The target, a YolD-like protein from Gracilibacillus: MEKDMEKPILSVDQLEEMETTLNEALENSLPVTIKYHKNKRIHQVTGSIKTPKNGKITIVTSDDILFINIGEIIGVNTL

The starting binder, an antibody Fv: VH: QVQLQQSGAELVKPGASVKLSCKASGYSGPLLNINWVRQRPEQGLEWIGWINLSDGDAQYNEKFKGKATLTTDTSSSTAYMQLSRLTSEDSAVYFCARSGFLLYFDYWGQGTLVTVSA VL: DIVMTQSPATLSVTPGDRVSLSCRASQSVSYYLHWYQQKSHESPRLLIKYVDSLQSGIPSRFSGSGSGSDFTLSINSVEPEDVGVYYCQNTTQTPTTFGAGTKLELK

Modelled complex:
Amino acid sequence: MEKDMEKPILSVDQLEEMETTLNEALENSLPVTIKYHKNKRIHQVTGSIKTPKNGKITIVTSDDILFINIGEIIGVNTL
Amino acid sequence: QVQLQQSGAELVKPGASVKLSCKASGYSGPLLNINWVRQRPEQGLEWIGWINLSDGDAQYNEKFKGKATLTTDTSSSTAYMQLSRLTSEDSAVYFCARSGFLLYFDYWGQGTLVTVSA
Amino acid sequence: DIVMTQSPATLSVTPGDRVSLSCRASQSVSYYLHWYQQKSHESPRLLIKYVDSLQSGIPSRFSGSGSGSDFTLSINSVEPEDVGVYYCQNTTQTPTTFGAGTKLELK
């Protein structure tokens, strides 16, 4: 049974922490796991990131290239 | 601390091209992207584009495609912007500025004045 | 492109006044809204990122508020050194865009 999820509300402190992680990953070519909220669902993807274009972060997995709206990101971890 | 040093003022004729430089030094954090911003006399700020000093990846404001060309010299930590086919409308101060993941600018160069005069 | 509309265009104040500068976006920018100060003959300086996060070294008299499409930069007691032009910027999409600025001047 599929359930809709409300988008988590992030504080400015949480946004700054995610930005710090993303900046370090971009600089050092570190893979990341990104949690994002889209279409009332929480998704997760792991891969290498590139500098965002057109408001979207590019993430390259072994099989795919995905584009995630920056405003949809709710969590970021390095591996 | 990060410092961005820009090349000196340019006085050029219409139709010419100029190449501006922005050298980054004194790194205290990630040095990801060098952005270029135009400020025409008594006007606001217009983003031109960015280039990544490490890999040369770039993005342009569509308004400036064909006008601006961004390049890098990674060995000297220098970004360049060439402005082509100059007209009097291109007379402005051109700033370079650093950004990371988002395109907000925490460090700015001192600006380069470009004057296009017949 | 997202249009950022700043008002007023010019604000004349007396030192000690509390002032508010308005910035409105043509569509929601969530909290990806940043403020800059540019003094005469200087480069812009980042004052506030993410609506209300004050940069290191910026006096505490500056503050930001708002969300979505309506934002305010406040100075709770203007000082003479605050003279300059203030710009808001959105970073939700490309091109990143700035407002036309609010010029703050002393009476």
């Amino acid at each position: 049974m599929e359930k809709d999820m409300e988008k988590p509300i992030l504080s400015v402190d949480q946004l700054e922490e995610m930005e710090t992680t993303l900046n370090e990953a971009l600089e050092n070519s570190l893979p990341v796991t990104i949690k994002y909220h889209k279409n009332k669902r929480i998704h997760q993807v792991t891969g290498s990131i590139k500098t965002p274009k057109n408001g979207k972060i590019t993430i390259v997995t072994s099989d795919d290239i995905l584009f995630i709206n920056i405003g949809e990101i709710i969590g970021v971890n390095t591996l | 601390q990060v410092q961005l040093q820009q090349s000196g003022a340019e006085l050029v004729k219409p139709g010419a091209s100029v190449k501006l430089s922005c050298k980054a030094s004194g790194y205290s954090g990630p040095l990801l992207n060098i952005n270029w911003v135009r400020q025409r006399p008594e006007q606001g700020l217009e983003w031109i584009g960015w280039i990544n000093l490490s890999d040369g990846d770039a993005q342009y404001n569509e308004k400036f495609k064909g006008k601006a060309t961004l390049t890098t010299d990674t060995s000297s930590s220098t970004a360049y912007m060439q402005l082509s086919r100059l007209t009097s409308e291109d007379s402005a101060v051109y700033f370079c500025a650093r950004s990371g993941f988002l395109l907000y600018f925490d460090y700015w160069g001192q600006g380069t004045l470009v004057t296009v005069s017949a | 492109d997202i249009v950022m509309t700043q008002s007023p265009a010019t604000l004349s104040v007396t030192p000690g006044d509390r002032v508010s500068l308005s910035c409105r976006a043509s569509q929601s920018v969530s909290y990806y809204l940043h403020w800059y100060q540019q003094k005469s003959h200087e480069s812009p300086r980042l004052l506030i990122k993410y609506v209300d996060s004050l940069q290191s070294g910026i006096p505490s008299r500056f503050s930001g508020s708002g969300s979505g499409s309506d934002f305010t930069l406040s100075i709770n007691s203007v000082e003479p050194e605050d003279v300059g032009v203030y710009y808001c910027q959105n970073t939700t999409q490309t091109p990143t865009t700035f407002g036309a600025g609010t010029k703050l001047e002393l009476k």

Numbering is sequential along each chain; binder residues are marked VH or VL, and unmarked residues are the target's. The site combines helices bearing hydrophobic Val12, Leu15, Leu22, Leu26 and Ile70 and acidic Glu16, Glu19 and Glu27 with a loop from Thr51 to Gly55. Every structure and outcome here is a computed view of the interface, with nothing measured at the bench. Each mutant is made from the running best, initially the starting design.

Do VH Phe101Ser, VH Leu102Tyr and VL Ser53His make a better binder? No, the prediction is a poorer one. The phenylalanine lies against Leu22, Leu26, Pro52, Ile57 and Ile70; serine keeps only Pro52 of these, though it adds a hydrogen bond to Asn23. The tyrosine extends to Glu19 and Leu22, and the histidine touches Val12 while still bonding to Glu16. Uncovering the hydrophobic patch probably outweighs these gains.

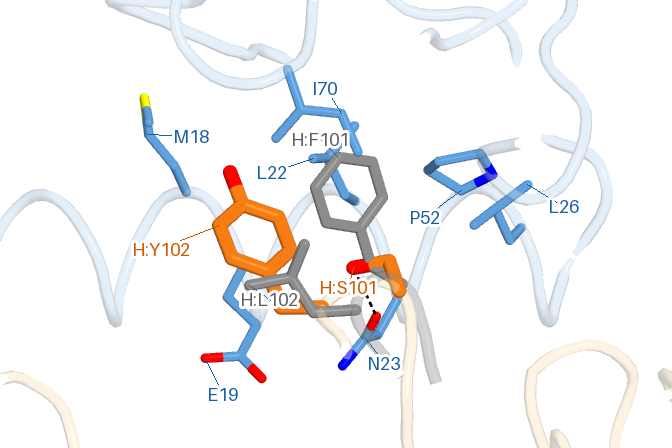
VH Phe101Ser and VH Leu102Tyr, with old side chains gray, new ones orange, and target residues including Leu22, Leu26 and Ile70 blue. In every panel, a dashed line is a polar contact in that particular model; the text follows the consensus of the predictions, so the two can differ.

Is complex formation favoured or disfavoured by VH Gln59Leu, VL Tyr31Phe and VL Tyr32Glu? Strongly disfavoured, as modelled, with no reliable placement of the binder. Leucine cannot reproduce the glutamine's hydrogen bond to Asn54, and glutamate puts charge where a ring meets Ile70. Either could matter, as could altering the ring beside Leu15.

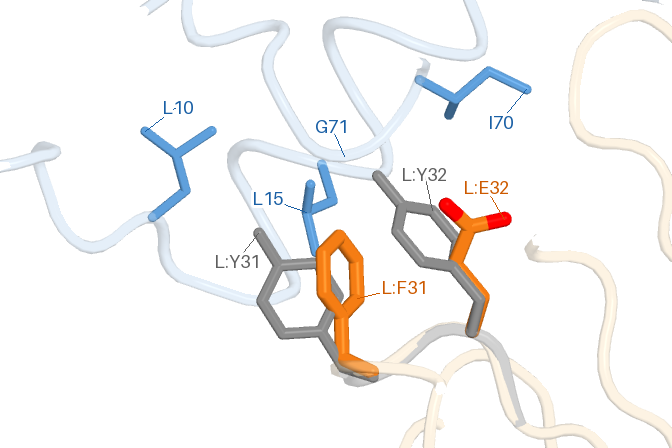
VL Tyr31Phe and VL Tyr32Glu, overlaid on the earlier pose, near Leu15 and Ile70.

What affinity change should we expect from VL Tyr31Phe alone? None to speak of. Both rings rest on Leu15, so the hydroxyl looks dispensable, and suspicion for the previous loss shifts toward the other two mutations. We keep the starting design.

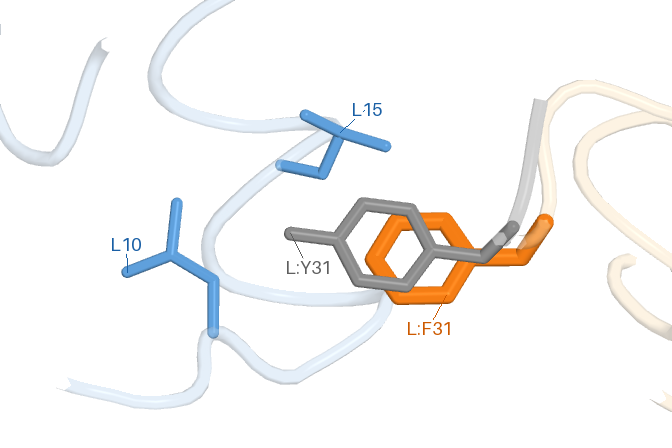
VL Tyr31Phe beside Leu10 and Leu15.

Is VL Gln93His bad news for binding? Yes, it is predicted to be very bad news. The glutamine only grazes Gly55, yet the mutant has no dependable docking arrangement. The contacts do not explain so large a loss.

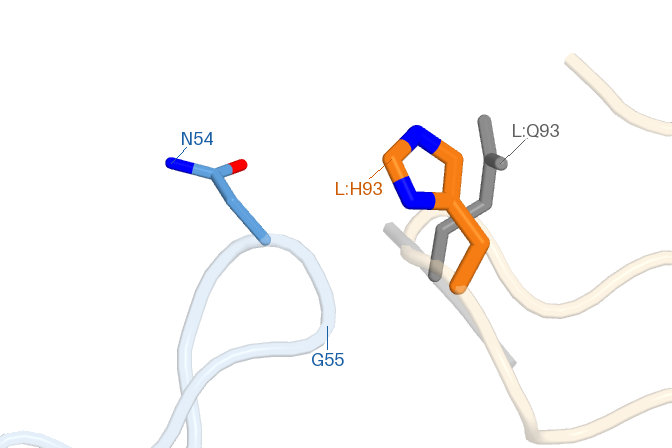
VL Gln93His near Asn54 and Gly55.

Would VH Pro30Lys, VL Lys49Tyr and VL Thr94Gln beat the running best? No, predicted binding is far poorer, and the binder's position becomes uncertain. Beforehand, the proline leans on Glu27, the framework lysine skims Glu16 and Glu19, and the threonine hydrogen-bonds to the Asn54 backbone. A longer glutamine might spoil that bond, but we cannot apportion the blame.

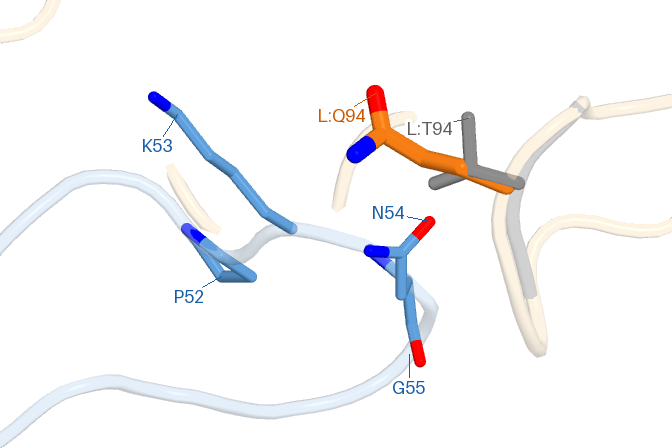
VL Thr94Gln, overlaid on the earlier pose, beside Pro52 through Gly55.

Do VH Leu102Met and VL Tyr31Leu favour or disfavour the complex? They favour it in the prediction, and this mutant becomes the running best. Methionine keeps Ile70 and reaches Glu19, while the new leucine adds Ser11 and Val12 to the tyrosine's Leu15 contact. Elsewhere, VH Tyr27 gains a hydrogen bond to Glu27. These nonpolar chains may follow the helical surface more closely, though neither earns the credit alone.

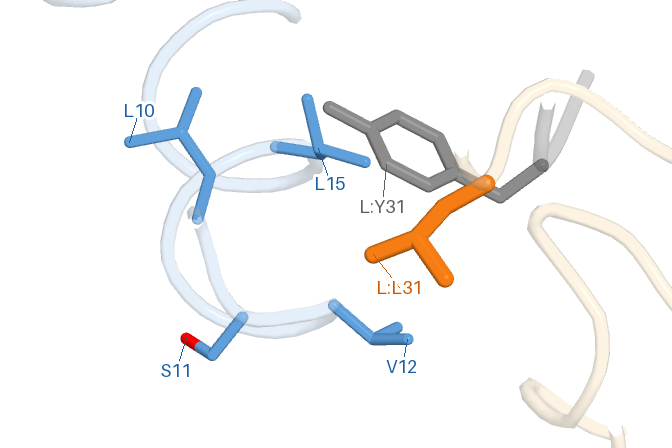
VL Tyr31Leu with Ser11, Val12 and Leu15.

What is the expected affinity change for VL Tyr32Phe? Essentially none, so the tyrosine stays. It touches Leu15, Ile70 and Gly71, whereas phenylalanine retains just Leu15. A ring against that hydrophobic surface may be enough.

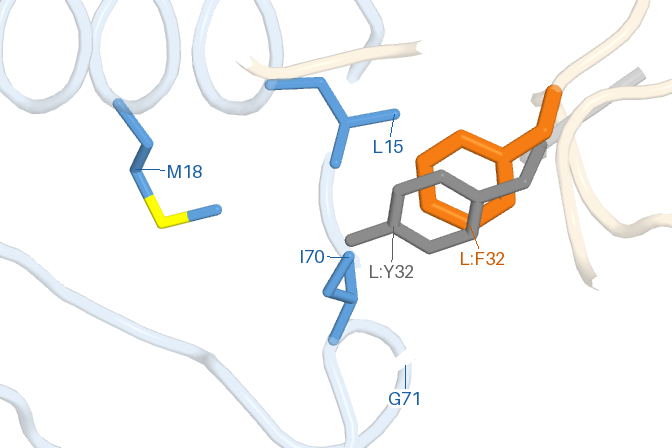
VL Tyr32Phe with Leu15, Ile70 and Gly71.

Do VH Met102Leu and VH Leu103Gly spell trouble? Yes, computed binding weakens. Leucine meets Glu19 and Ile70 as methionine does, and neither residue at VH 103 steadily touches the target. However, VH Phe101 loses its backbone hydrogen bond to Asn23, so perhaps the flexible glycine loosens CDR-H3.

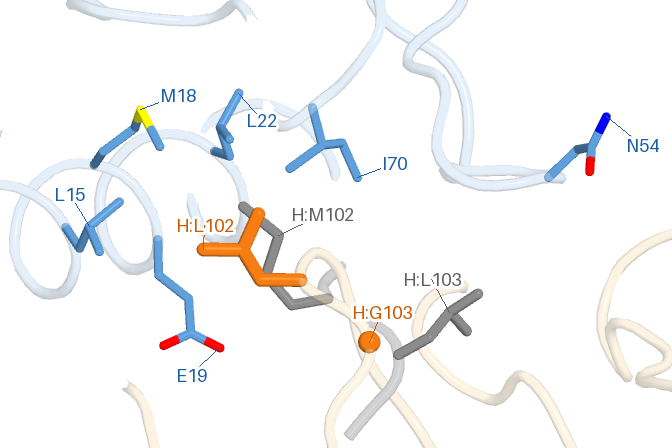
VH Met102Leu and VH Leu103Gly with Glu19, Leu22 and Ile70.

Is the mutant with VL Tyr32Gln and VL Ser53Thr a better binder? No, it is modelled as a poorer one. Threonine preserves the serine's hydrogen bond to Glu16 and adds packing there, but glutamine gives up the ring's hold on Leu15, Ile70 and Gly71. That lost cover seems the likelier cause.

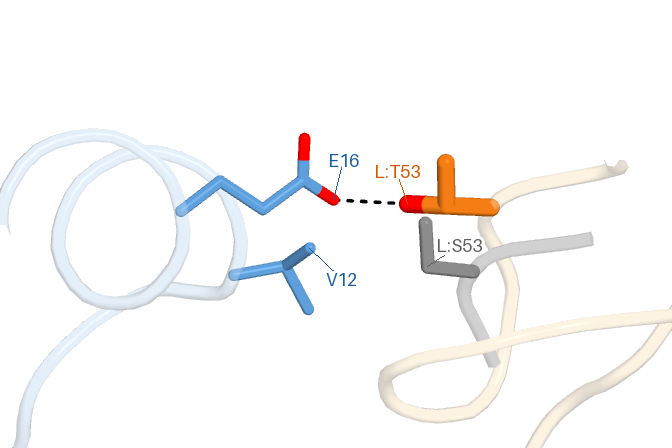
VL Ser53Thr beside Val12 and Glu16.

Which way do VH Leu103Asn and VH Tyr104Phe tip complex formation? Neither way, by the prediction, and neither is kept. VH 103 still has no steady contact, and phenylalanine stays against Glu19 without the tyrosine's hydrogen bond. A new salt bridge from VL Lys49 to Glu19 may compensate.

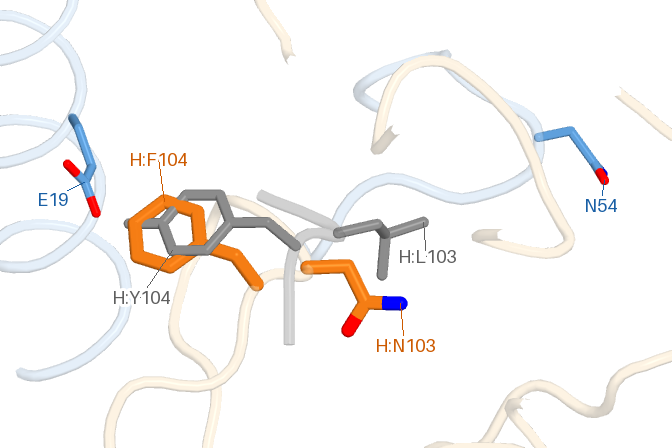
VH Tyr104Phe and VH Leu103Asn with Glu19 and Asn54.

How should affinity respond to VL Thr92Leu? An increase is predicted, and the mutation joins the running best. Threonine brushes Gly55, while leucine brushes Gly71; elsewhere, VH Asp57 gains packing against Lys53. Such faint local contacts do not explain the improvement, which may be indirect.

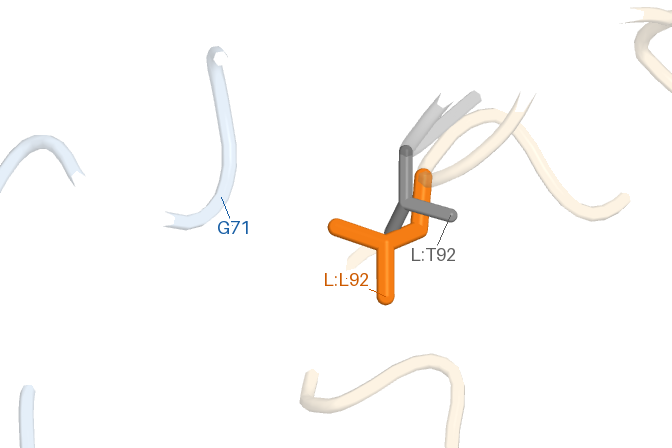
VL Thr92Leu near Gly71.

Is VL Tyr50Arg bad news for the binder? Yes, modelled binding falls. Tyrosine spreads across Val12, Leu15, Glu16 and Glu19 and hydrogen-bonds to Glu19. Arginine forms salt bridges with both glutamates but packs only against Leu15 and Glu16, and VL Lys49 loses its bridge to Glu16. Complementary charge apparently cannot replace the broad ring.

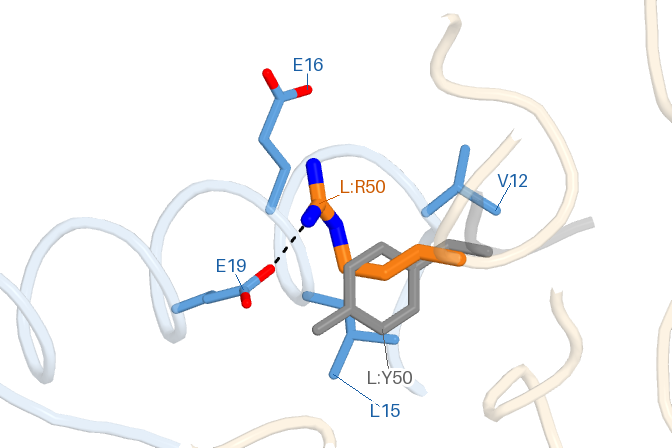
VL Tyr50Arg with Val12, Leu15, Glu16 and Glu19.

Does VH Met102Ile improve on the running best? No, they are predicted to be on par, and methionine stays. Isoleucine maintains the Ile70 contact and adds Glu19, suggesting that more than one hydrophobic shape fits here.

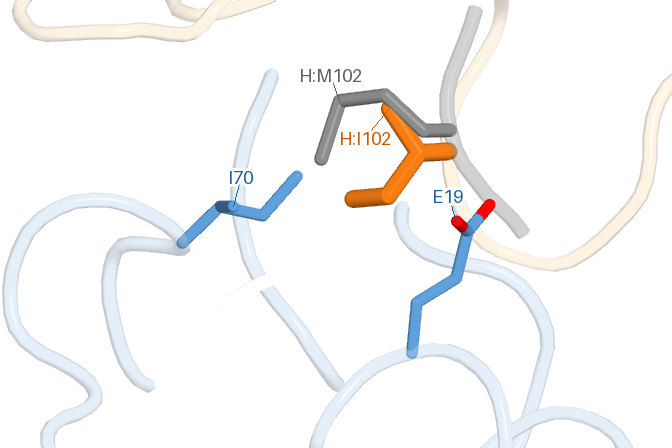
VH Met102Ile with Glu19 and Ile70.

Is the complex favoured or disfavoured by VH Ser99Thr, VH Met102Leu and VL Leu31Tyr? Heavily disfavoured in the computation, which yields no trustworthy pose. The mutant undoes the earlier beneficial pair, replacing the methionine on Ile70 and the leucine on Ser11, Val12 and Leu15. It also adds a branch at VH 99, which has no steady target contact but might influence loop shape. We cannot separate these effects.

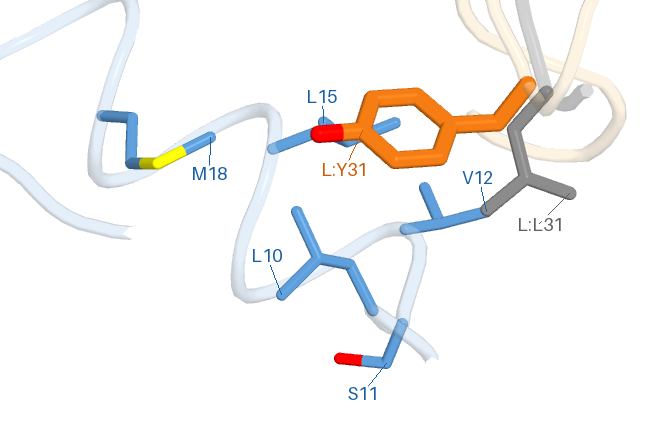
VL Leu31Tyr, overlaid on the earlier pose, near Ser11, Val12 and Leu15.

What happens to expected affinity with VH Pro30Ala, VH Ser54Tyr and VL Gln93Arg? It rises, and all three are carried forward. Alanine touches Glu27 more lightly than proline, and the other two positions make no lasting target contact before or after. VH Trp50 gains Thr51 while VL Tyr50 loses Val12, leaving no clear explanation in the contacts.

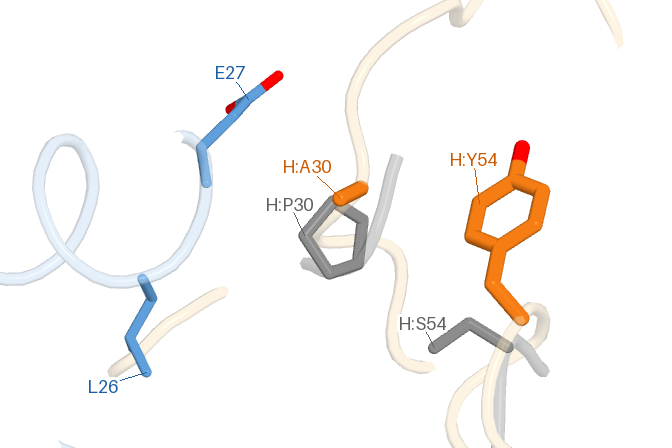
VH Pro30Ala and VH Ser54Tyr with Leu26 and Glu27.

Are VH Gly29Leu and VH Asn33Ile harmful to binding? Yes, according to the prediction. Leucine loses the glycine's glancing contact with Glu27, and isoleucine grazes Pro52 instead of Thr51. Nearby, VH Tyr27 loses its hydrogen bond to Glu27, and VH Leu31 leaves Asn23 and Leu26 for Pro52. CDR-H1 seems to settle into a less suitable arrangement.

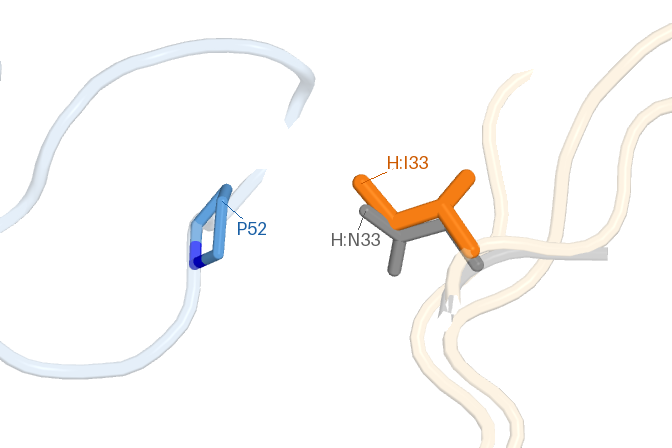
VH Asn33Ile near Pro52, with the earlier binder overlaid on the new pose.

Does VL Tyr32Phe make a better binder in the present background? No, predicted binding is again about level, and the tyrosine remains. Both rings contact Leu15 and Ile70, so the hydroxyl appears to contribute little.

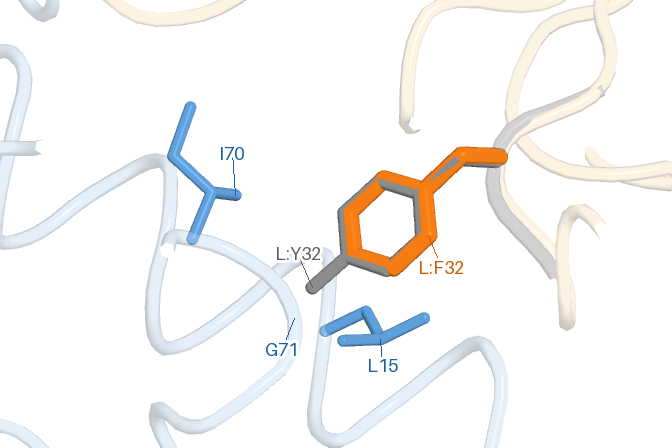
VL Tyr32Phe beside Leu15, Ile70 and Gly71.

The overall best carries VH Pro30Ala, VH Ser54Tyr, VH Leu102Met, VL Tyr31Leu, VL Thr92Leu and VL Gln93Arg. It has a confidently modelled interface and is predicted to bind far better than the start.

Its sequence: VH: QVQLQQSGAELVKPGASVKLSCKASGYSGALLNINWVRQRPEQGLEWIGWINLYDGDAQYNEKFKGKATLTTDTSSSTAYMQLSRLTSEDSAVYFCARSGFMLYFDYWGQGTLVTVSA VL: DIVMTQSPATLSVTPGDRVSLSCRASQSVSLYLHWYQQKSHESPRLLIKYVDSLQSGIPSRFSGSGSGSDFTLSINSVEPEDVGVYYCQNTLRTPTTFGAGTKLELK

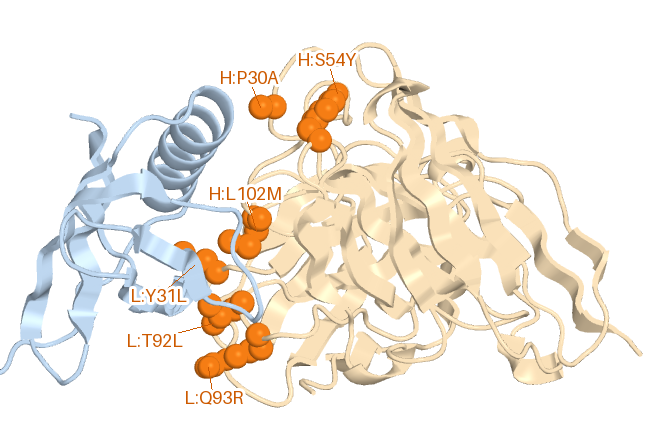
The whole final complex, with the target pale blue, the binder pale orange, and side chains that differ from the start as orange spheres.

So what does this target want? The predictions favour nonpolar cover for its hydrophobic surface: VH Phe101 against Leu22, Leu26, Pro52 and Ile57, methionine or isoleucine at VH 102 against Ile70, VL Leu31 along Val12 and Leu15, and an aromatic ring at VL 32. Around that core, the favoured design meets Glu16 and Glu19 with VL Lys49, VL Tyr50, VL Ser53 and a ring at VH 104, and Glu27 with VH Tyr27 and VH Leu31. It holds the target's loop through VH Trp50 packing, the VH Asp57 salt bridge to Lys53, and VH Gln59 and VL Thr94 at Asn54. Leucine is also preferred at VL 92, despite scant contact.

The predictions argue against arginine at VL 50 and histidine at VL 93. Less certainly, because the mutations come in groups, they discourage polar replacements for the rings at VH 101 and VL 32, glycine at VH 103, and bulky hydrophobic residues at VH 29 and VH 33.